Researcher: The target is a HicB family antitoxin from a type II toxin-antitoxin system of Lactobacillaceae. Its sequence is MTQDQILVYPTIFEKNTDDPSGYYYTVTSPNIDGMVTEGTTRAEAALMAVDAIATMLDGEVYPPAQDPSDWQLAANESIVTLPLT

The starting design, a 92-residue minibinder, is SSAEEKFERLAKEYVRFMERLARGENVLKEALRLFQELWDLVEEGGVPVEDLENLADDMEDILDDVRSKISPKTYSSVAIALNYLRKQIRKQ

The predicted pose of the binder on its target:
């Protein structure tokens, strides 16, 4: 990978408020089968998701980044684009 | 194949992946891809919710059985995927 290229993937952050101890975020991506992680803040969830992306793609041919504009999001979901590192 | 046939196959595959992880094989991403097939099966709607909840309980027991033989990162990755599976089941 050259210094000029950053591979990025769209992800879905879901805010979960159904836990009696507070809320947390789950991160998944329709672009990367089986990628899932969580964190108690958006910053923690993002760091964990970058690691989860790297885990799923280690030793793989990198899939093309999908266009998330067609993804059907629930009210508690948002798109966050994250780098492969 | 029917939803029930896929359910039985995925349940058996989970056990095999957990045994392989417990032996130190580098198959975490393959195990996590199995969870994608499980999430898809839940969304499909052809398996009774009670059966899915019983599977999730069994999967948790198996994960706990191998916990001492796998890394903390491997354990947490599978535990998070299983928690997400339970949440998808409860949305049904």
């Amino acid at each position: 990978m050259t210094q000029d290229q950053i591979l990025v993937y769209p992800t879905i952050f879901e805010k979960n408020t159904d836990d009696p101890s507070g809320y947390y975020y789950t991160v998944t991506s329709p672009n990367i089968d089986g990628m899932v992680t969580e964190g108690t803040t958006r910053a923690e969830a993002a760091l964990m998701a970058v690691d989860a992306i790297a885990t799923m793609l280690d030793g793989e041919v990198y899939p093309p980044a999908q266009d998330p504009s067609d993804w059907q999001l629930a009210a508690n979901e948002s798109i966050v684009t994250l780098p492969l590192t | 194949s029917s939803a029930e046939e896929k359910f039985e196959r995925l349940a058996k595959e989970y056990v095999r992946f957990m045994e392989r992880l417990a032996r130190g094989e580098n198959v975490l991403k393959e195990a996590l891809r199995l969870f994608q097939e499980l999430w898809d099966l839940v969304e499909e709607g052809g398996v009774p919710v009670e059966d899915l909840e019983n599977l999730a309980d069994d999967m948790e027991d198996i994960l706990d059985d191998v916990r001492s033989k796998i890394s903390p990162k491997t354990y947490s990755s599978v535990a998070i995927a299983l928690n997400y599976l339970r949440k998808q089941i409860r949305k049904q």

Where do they meet?

Modeller: The target's site spans a strand surface carrying Thr26 and Thr28, loops including Val36 and Glu60, and a helical stretch around Met56. Binder helix 4 lies mainly over the strands, while helix 2 meets Met56 and the loops. All the structures and outcomes here are predicted, and none is measured. Each mutant is compared with the template, the best design so far.

Researcher: What happens with threonine in place of the binder's Lys91?

Modeller: Predicted affinity is far lower. Lys91, on helix 4, forms a salt bridge with target Glu14, which a short, neutral threonine cannot do. The mutant has no reliable placement on the target.

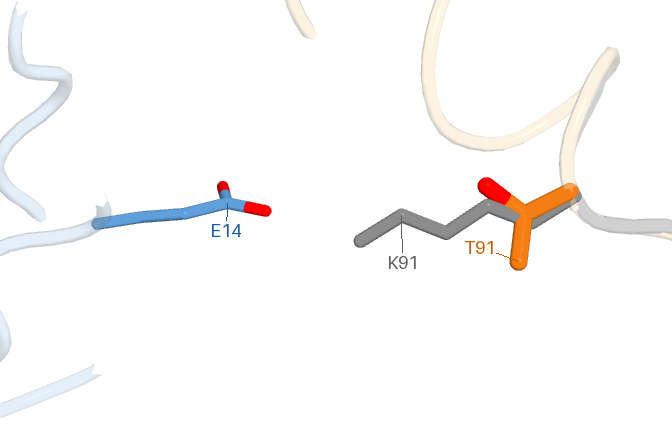
Threonine (orange) in place of Lys91 (gray), overlaid on the template's pose, with target Glu14 (blue). These views use one predicted model apiece and draw its polar contacts as dashes; a bond that most other predictions lack is treated as absent in the text.

Researcher: And glutamate in place of Ala81?

Modeller: It scores far below the template. Ala81, on helix 4, just grazes target Val36. The new pose is uncertain, but a larger, charged group probably fits badly beside that nonpolar side chain.

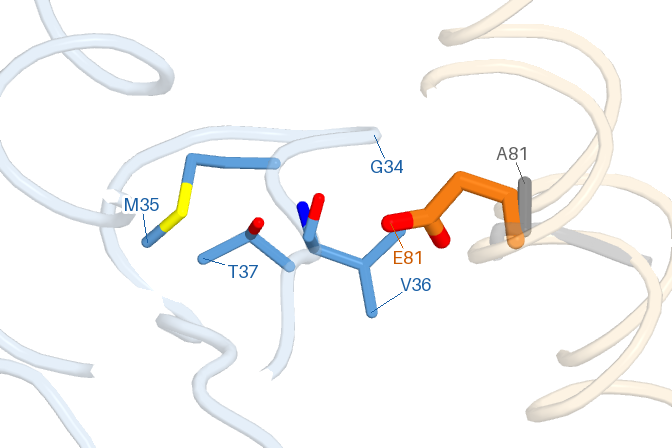
Glutamate in place of Ala81, overlaid near target Gly34, Met35, Val36 and Thr37.

Researcher: What about histidine in place of Tyr84?

Modeller: Predicted affinity is much lower. From helix 4, Tyr84 covers target Thr26, Thr28 and Val36, whereas histidine misses Thr26. Binder Gln36 also loses its hydrogen bond to the target's Gly34 backbone, and binder Trp39 leaves target Gly34 and Val36. The larger ring may help seat both helices.

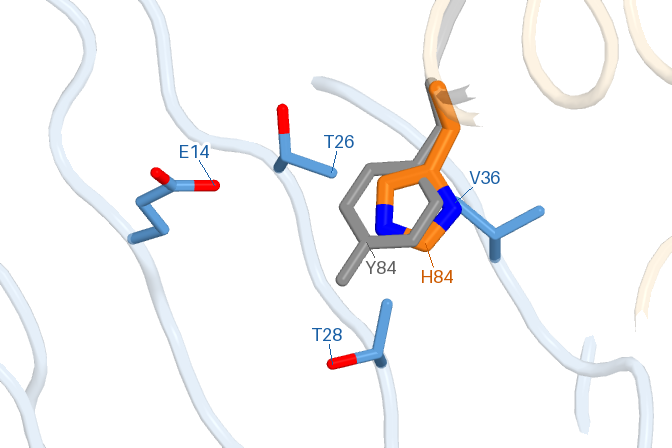
Histidine in place of Tyr84, with target Glu14, Thr26, Thr28 and Val36.

Researcher: How does asparagine in place of Leu28 fare?

Modeller: This mutant scores far below the template. Leu28, on helix 2, only brushes target Thr55, and the mutant's position is unresolved. So slight a contact explains little; leucine may support the binder's own fold.

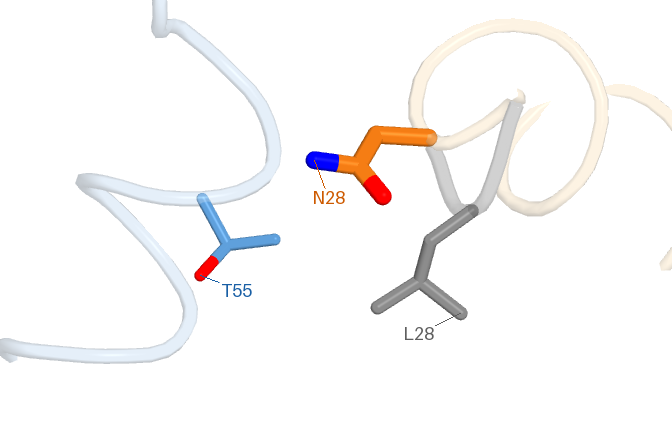
Asparagine in place of Leu28, overlaid near target Thr55.

Researcher: Suppose there is lysine in place of Leu28 and serine in place of Tyr84.

Modeller: Predicted affinity is far lower. No dependable pose emerges. Serine is probably too small to cover the target's strands as tyrosine does, and lysine puts charge at a hydrophobic position near target Thr55. Either change could be responsible.

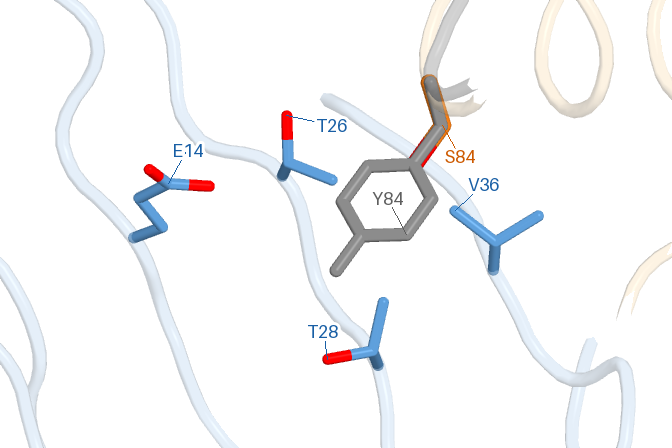
Serine in place of Tyr84, overlaid near target Glu14, Thr26, Thr28 and Val36.

Researcher: What does tyrosine in place of Ile80 do?

Modeller: It leaves predicted affinity much lower. Ile80, on helix 4, nestles against target Val36, Thr37 and Glu38. A long, rigid ring may crowd that spot, though there is no trustworthy pose to show it.

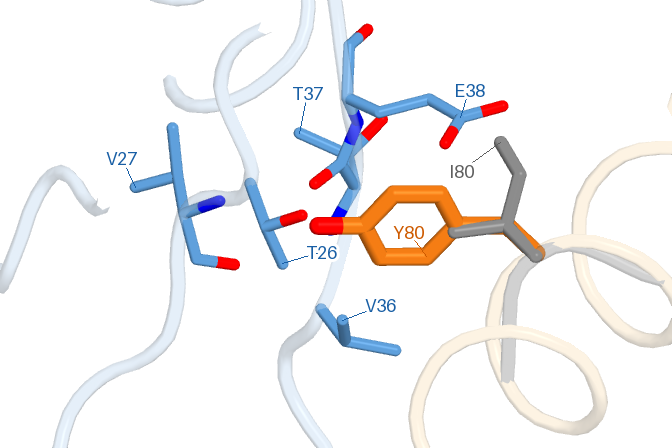
Tyrosine in place of Ile80, overlaid near target Val36, Thr37 and Glu38.

Researcher: And phenylalanine in place of both Ile80 and Lys87?

Modeller: The pair scores far below the template, with no settled placement. Lys87, on helix 4, hydrogen-bonds to target Asn16 and Tyr24, which phenylalanine's side chain cannot do. Bulk at position 80 may also hurt, but the effects cannot be separated.

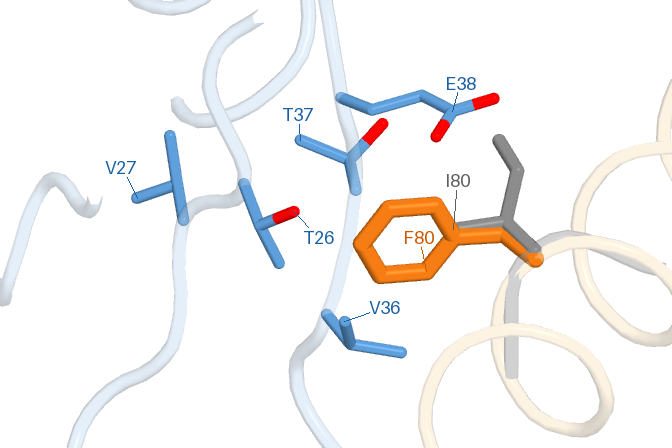
Phenylalanine in place of Ile80, overlaid near target Val36, Thr37 and Glu38.

Researcher: How about isoleucine in place of Leu32?

Modeller: Predicted affinity is far lower. Leu32, on helix 2, rests against target Met56, and the mutant cannot be placed reliably. Isoleucine is the same size but branches nearer the backbone, so shape seems to matter as well as hydrophobicity.

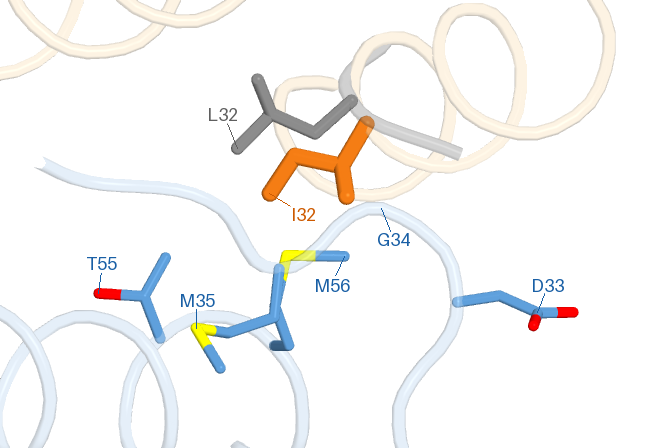
Isoleucine in place of Leu32, overlaid near target Gly34, Thr55 and Met56.

Researcher: What comes of proline in place of Tyr84?

Modeller: It scores far below the template, and its pose is uncertain. Proline removes the aromatic ring that covers target Thr26, Thr28 and Val36. Lacking a backbone amide hydrogen, it probably disturbs helix 4 too.

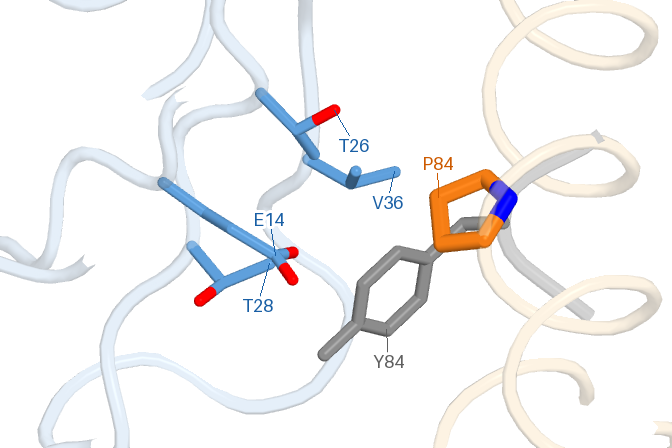
Proline in place of Tyr84, overlaid near target Glu14, Thr26, Thr28 and Val36.

Researcher: Take leucine in place of Phe35, with arginine in place of Lys87.

Modeller: Predicted affinity is higher, and this mutant becomes the template. Position 35, on helix 2, has no persistent target contact with either side chain. Arg87 keeps the hydrogen bond to target Tyr24 and trades target Asn16 for Thr26; its broad guanidinium group may suit these hydroxyls.

Helix 2 adjusts too. Binder Lys29 packs against target Thr55 instead of Glu60, keeping its salt bridge to the latter. Binder Leu32 gains contact with target Gly34 as binder Trp39 loses it, and binder Arg33 meets target Asp33. Neither change can take the credit alone.

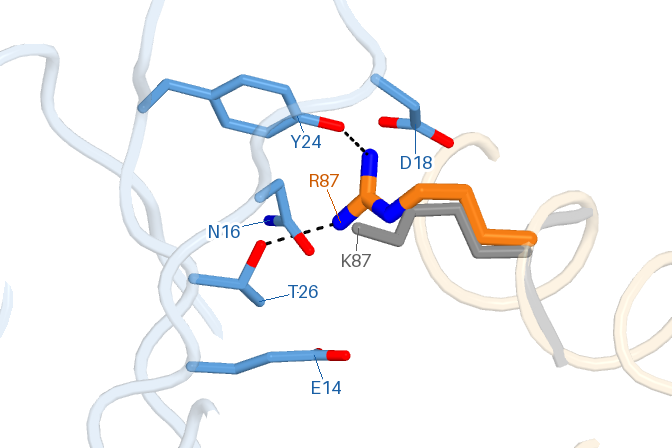
Arginine in place of Lys87, with target Glu14, Asn16, Asp18, Tyr24 and Thr26.

Researcher: From there, what about alanine in place of Arg87?

Modeller: That scores far below the new template. A methyl group cannot hydrogen-bond to target Tyr24 and Thr26, and no convincing pose remains. The position appears to need a long, polar side chain.

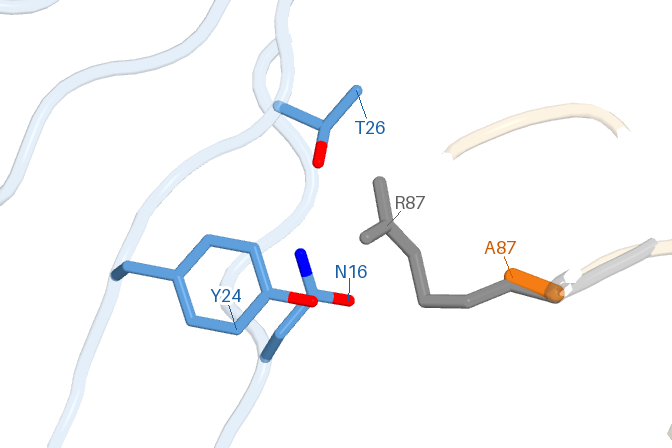
Alanine in place of Arg87, overlaid near target Asn16, Tyr24 and Thr26.

Researcher: And leucine in place of Phe7?

Modeller: Predicted affinity is much lower, and the placement is unclear. Phe7, on helix 1, makes no stable contact with the target, so contacts do not explain this. It may help hold the binder's helices together.

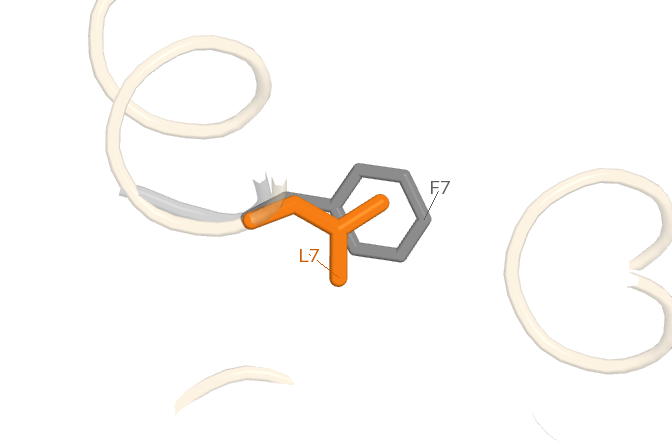
Leucine in place of Phe7, overlaid on the template's pose, with no target residue close enough to draw.

Researcher: What happens with threonine in place of Arg33 and asparagine in place of Gln36?

Modeller: Together they score far below the template. On helix 2, Arg33 touches target Asp33 and Met56, hydrogen-bonds to the Met56 backbone and pairs with target Glu60. Binder Gln36 meets target Asp33 and the Gly34 backbone. The mutant sits differently: threonine has no lasting contact, while asparagine bonds to target Arg42 and lies against it and Ala43. The shorter side chains may be unable to hold the original arrangement.

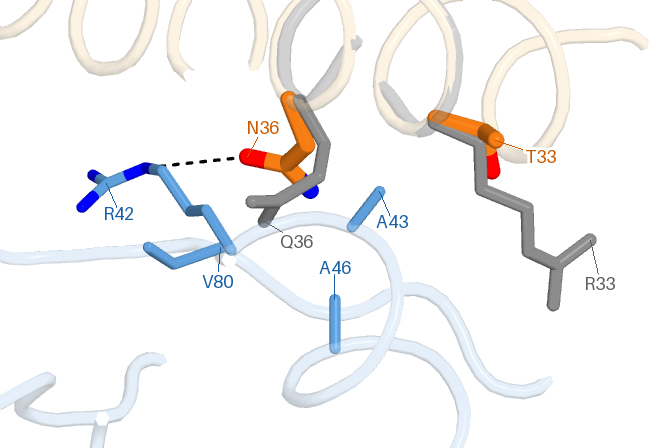
Threonine in place of Arg33 and asparagine in place of Gln36, with the old binder overlaid on the new pose near target Arg42, Ala43, Ala46 and Val80.

Researcher: How does isoleucine in place of Lys29 compare?

Modeller: Its predicted affinity is far lower. From helix 2, Lys29 lies along target Thr55 and Met56, bonds to the target's Asp58 backbone and forms a salt bridge with Glu60. Isoleucine offers neither polar interaction, which may be why no clear pose emerges.

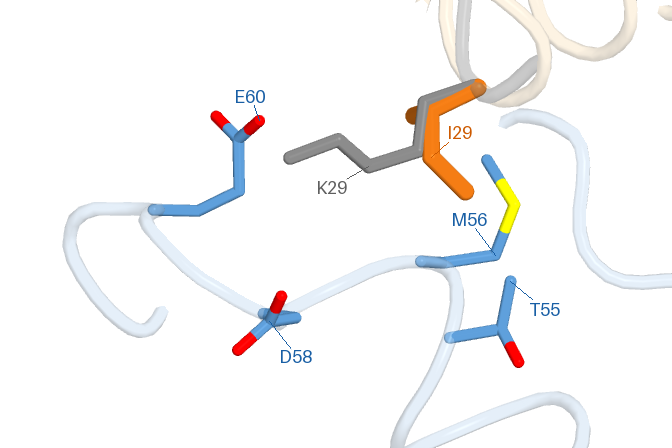
Isoleucine in place of Lys29, overlaid near target Thr55, Met56, Asp58 and Glu60.

Researcher: And glutamine in place of Ser77?

Modeller: It scores above the template and is carried forward. Ser77, on helix 4, has no consistent target contact, while the longer glutamine just reaches target Ala52. Binder Gln36 shifts its packing from target Asp33 to Gly34, binder Leu32 leaves target Gly34, and binder Arg33 stops packing against target Met56. Extra reach may help, but so light a touch does not fully explain the gain.

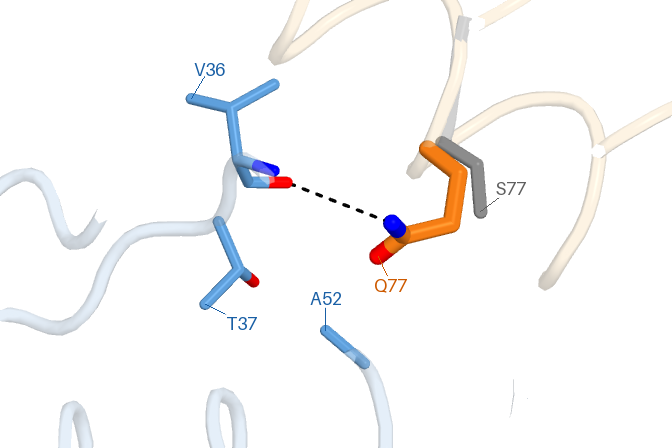
Glutamine in place of Ser77, with target Val36, Thr37 and Ala52.

Researcher: What about valine in place of Leu32, with tyrosine in place of Arg33?

Modeller: Predicted affinity is much lower. Valine keeps target Met56 and adds Gly34. Tyrosine lies against target Asp33 and Met56, but lacks arginine's bond to the Met56 backbone and its salt bridge with Glu60. Elsewhere, binder Gln36 gains a hydrogen bond to the target's Gly34 backbone, binder Trp39 meets target Val36, and binder Lys91 pairs with target Glu14. Those gains may not offset arginine's lost bonds, though valine could also contribute to the drop.

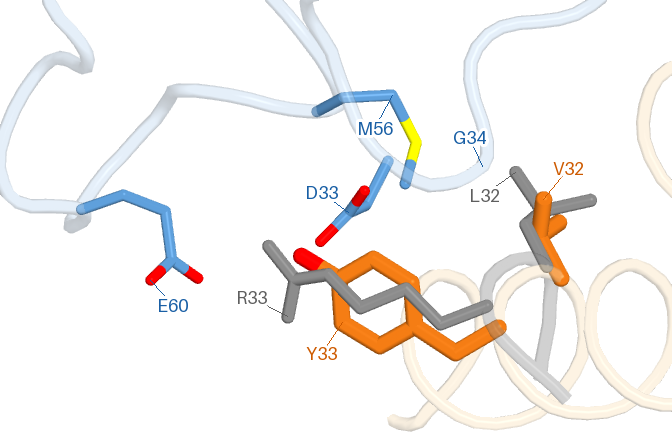
Valine in place of Leu32 and tyrosine in place of Arg33, with target Asp33, Gly34, Met56 and Glu60.

Researcher: What does isoleucine in place of Ala81 give?

Modeller: A mutant that scores far below the template and has no reliable pose. Both charged and hydrophobic replacements fare badly where alanine skims target Val36, which suggests a shortage of room.

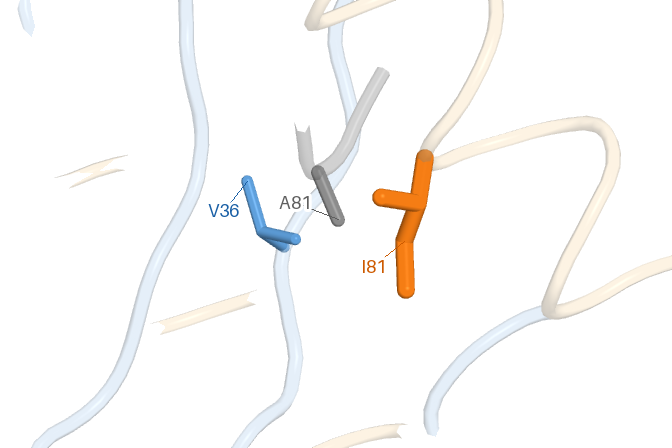
Isoleucine in place of Ala81, overlaid near target Val36.

Researcher: And glycine in place of Ser68?

Modeller: Predicted affinity is essentially unchanged, and the template keeps serine. Neither residue holds a target contact from this spot on helix 3, which may explain the tolerance.

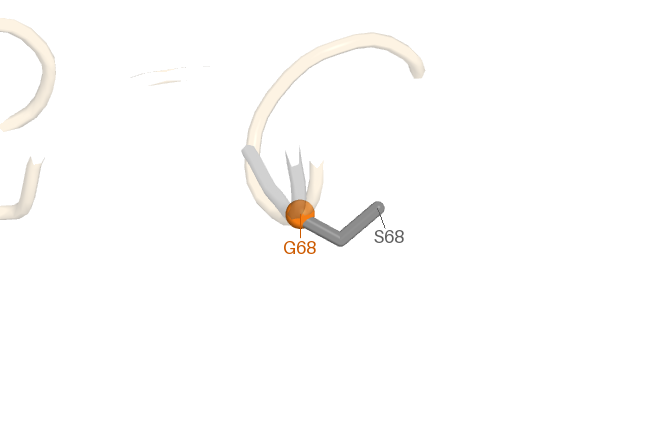
Glycine in place of Ser68, with no target residue close enough to draw.

Researcher: How about aspartate in place of Arg33, with lysine in place of Ile80?

Modeller: This pair scores far below the template and cannot be positioned with confidence. Aspartate puts negative charge where arginine meets target Asp33 and Glu60, while lysine brings charge into the packing against target Val36, Thr37 and Glu38. Repulsion, poorer packing or both could account for it.

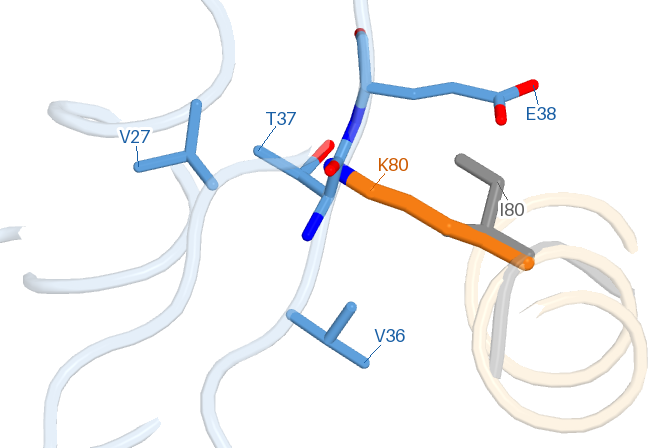
Lysine in place of Ile80, overlaid near target Val27, Val36, Thr37 and Glu38.

Researcher: Which design is best overall?

Modeller: The one with leucine in place of Phe35, glutamine in place of Ser77 and arginine in place of Lys87. Its predicted affinity is far higher than the starting design's, and its interface is modelled with confidence. Here Arg87 forms a salt bridge with target Glu14 and a hydrogen bond with target Asn16, so its partners vary between designs.

Its sequence is SSAEEKFERLAKEYVRFMERLARGENVLKEALRLLQELWDLVEEGGVPVEDLENLADDMEDILDDVRSKISPKTYSQVAIALNYLRRQIRKQ

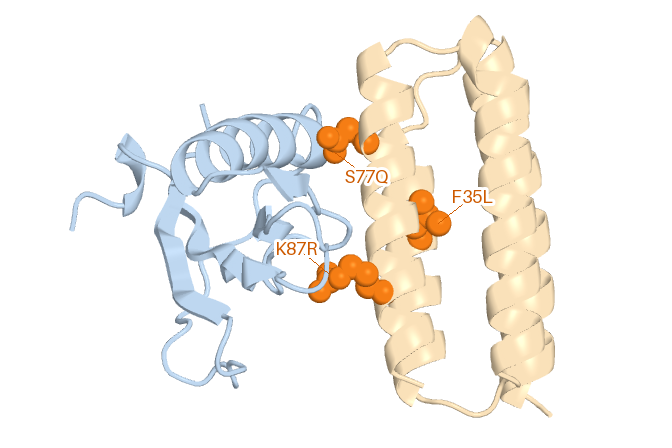
The whole final complex, with the target pale blue, the binder pale orange and the side chains that differ from the start as orange spheres.

Researcher: So what does this target want from a binder?

Modeller: The predictions favor closely fitted packing flanked by long, positive side chains. On binder helix 2, that means Leu32 against target Met56, with Lys29 and Arg33 reaching target Glu60 and the nearby backbone. On helix 4, it means aliphatic Ile80 and aromatic Tyr84 over the target's strands and Val36, with Arg87 at the polar patch around target Glu14. Binder Lys73 also bonds to target Asp51 and Thr55, and binder Gln36 rests on target Gly34, though no mutant isolates either role.

They also favor glutamine at binder position 77, Leu35 together with Arg87, and a small residue at 81. Binder Phe7, Leu28 and Lys91 appear worth keeping, although they are not among the final design's main contacts. The predictions weigh against removing the interface's positive charges, putting rings or charge at 80, branching near the backbone at 32, and shrinking or removing the ring at 84.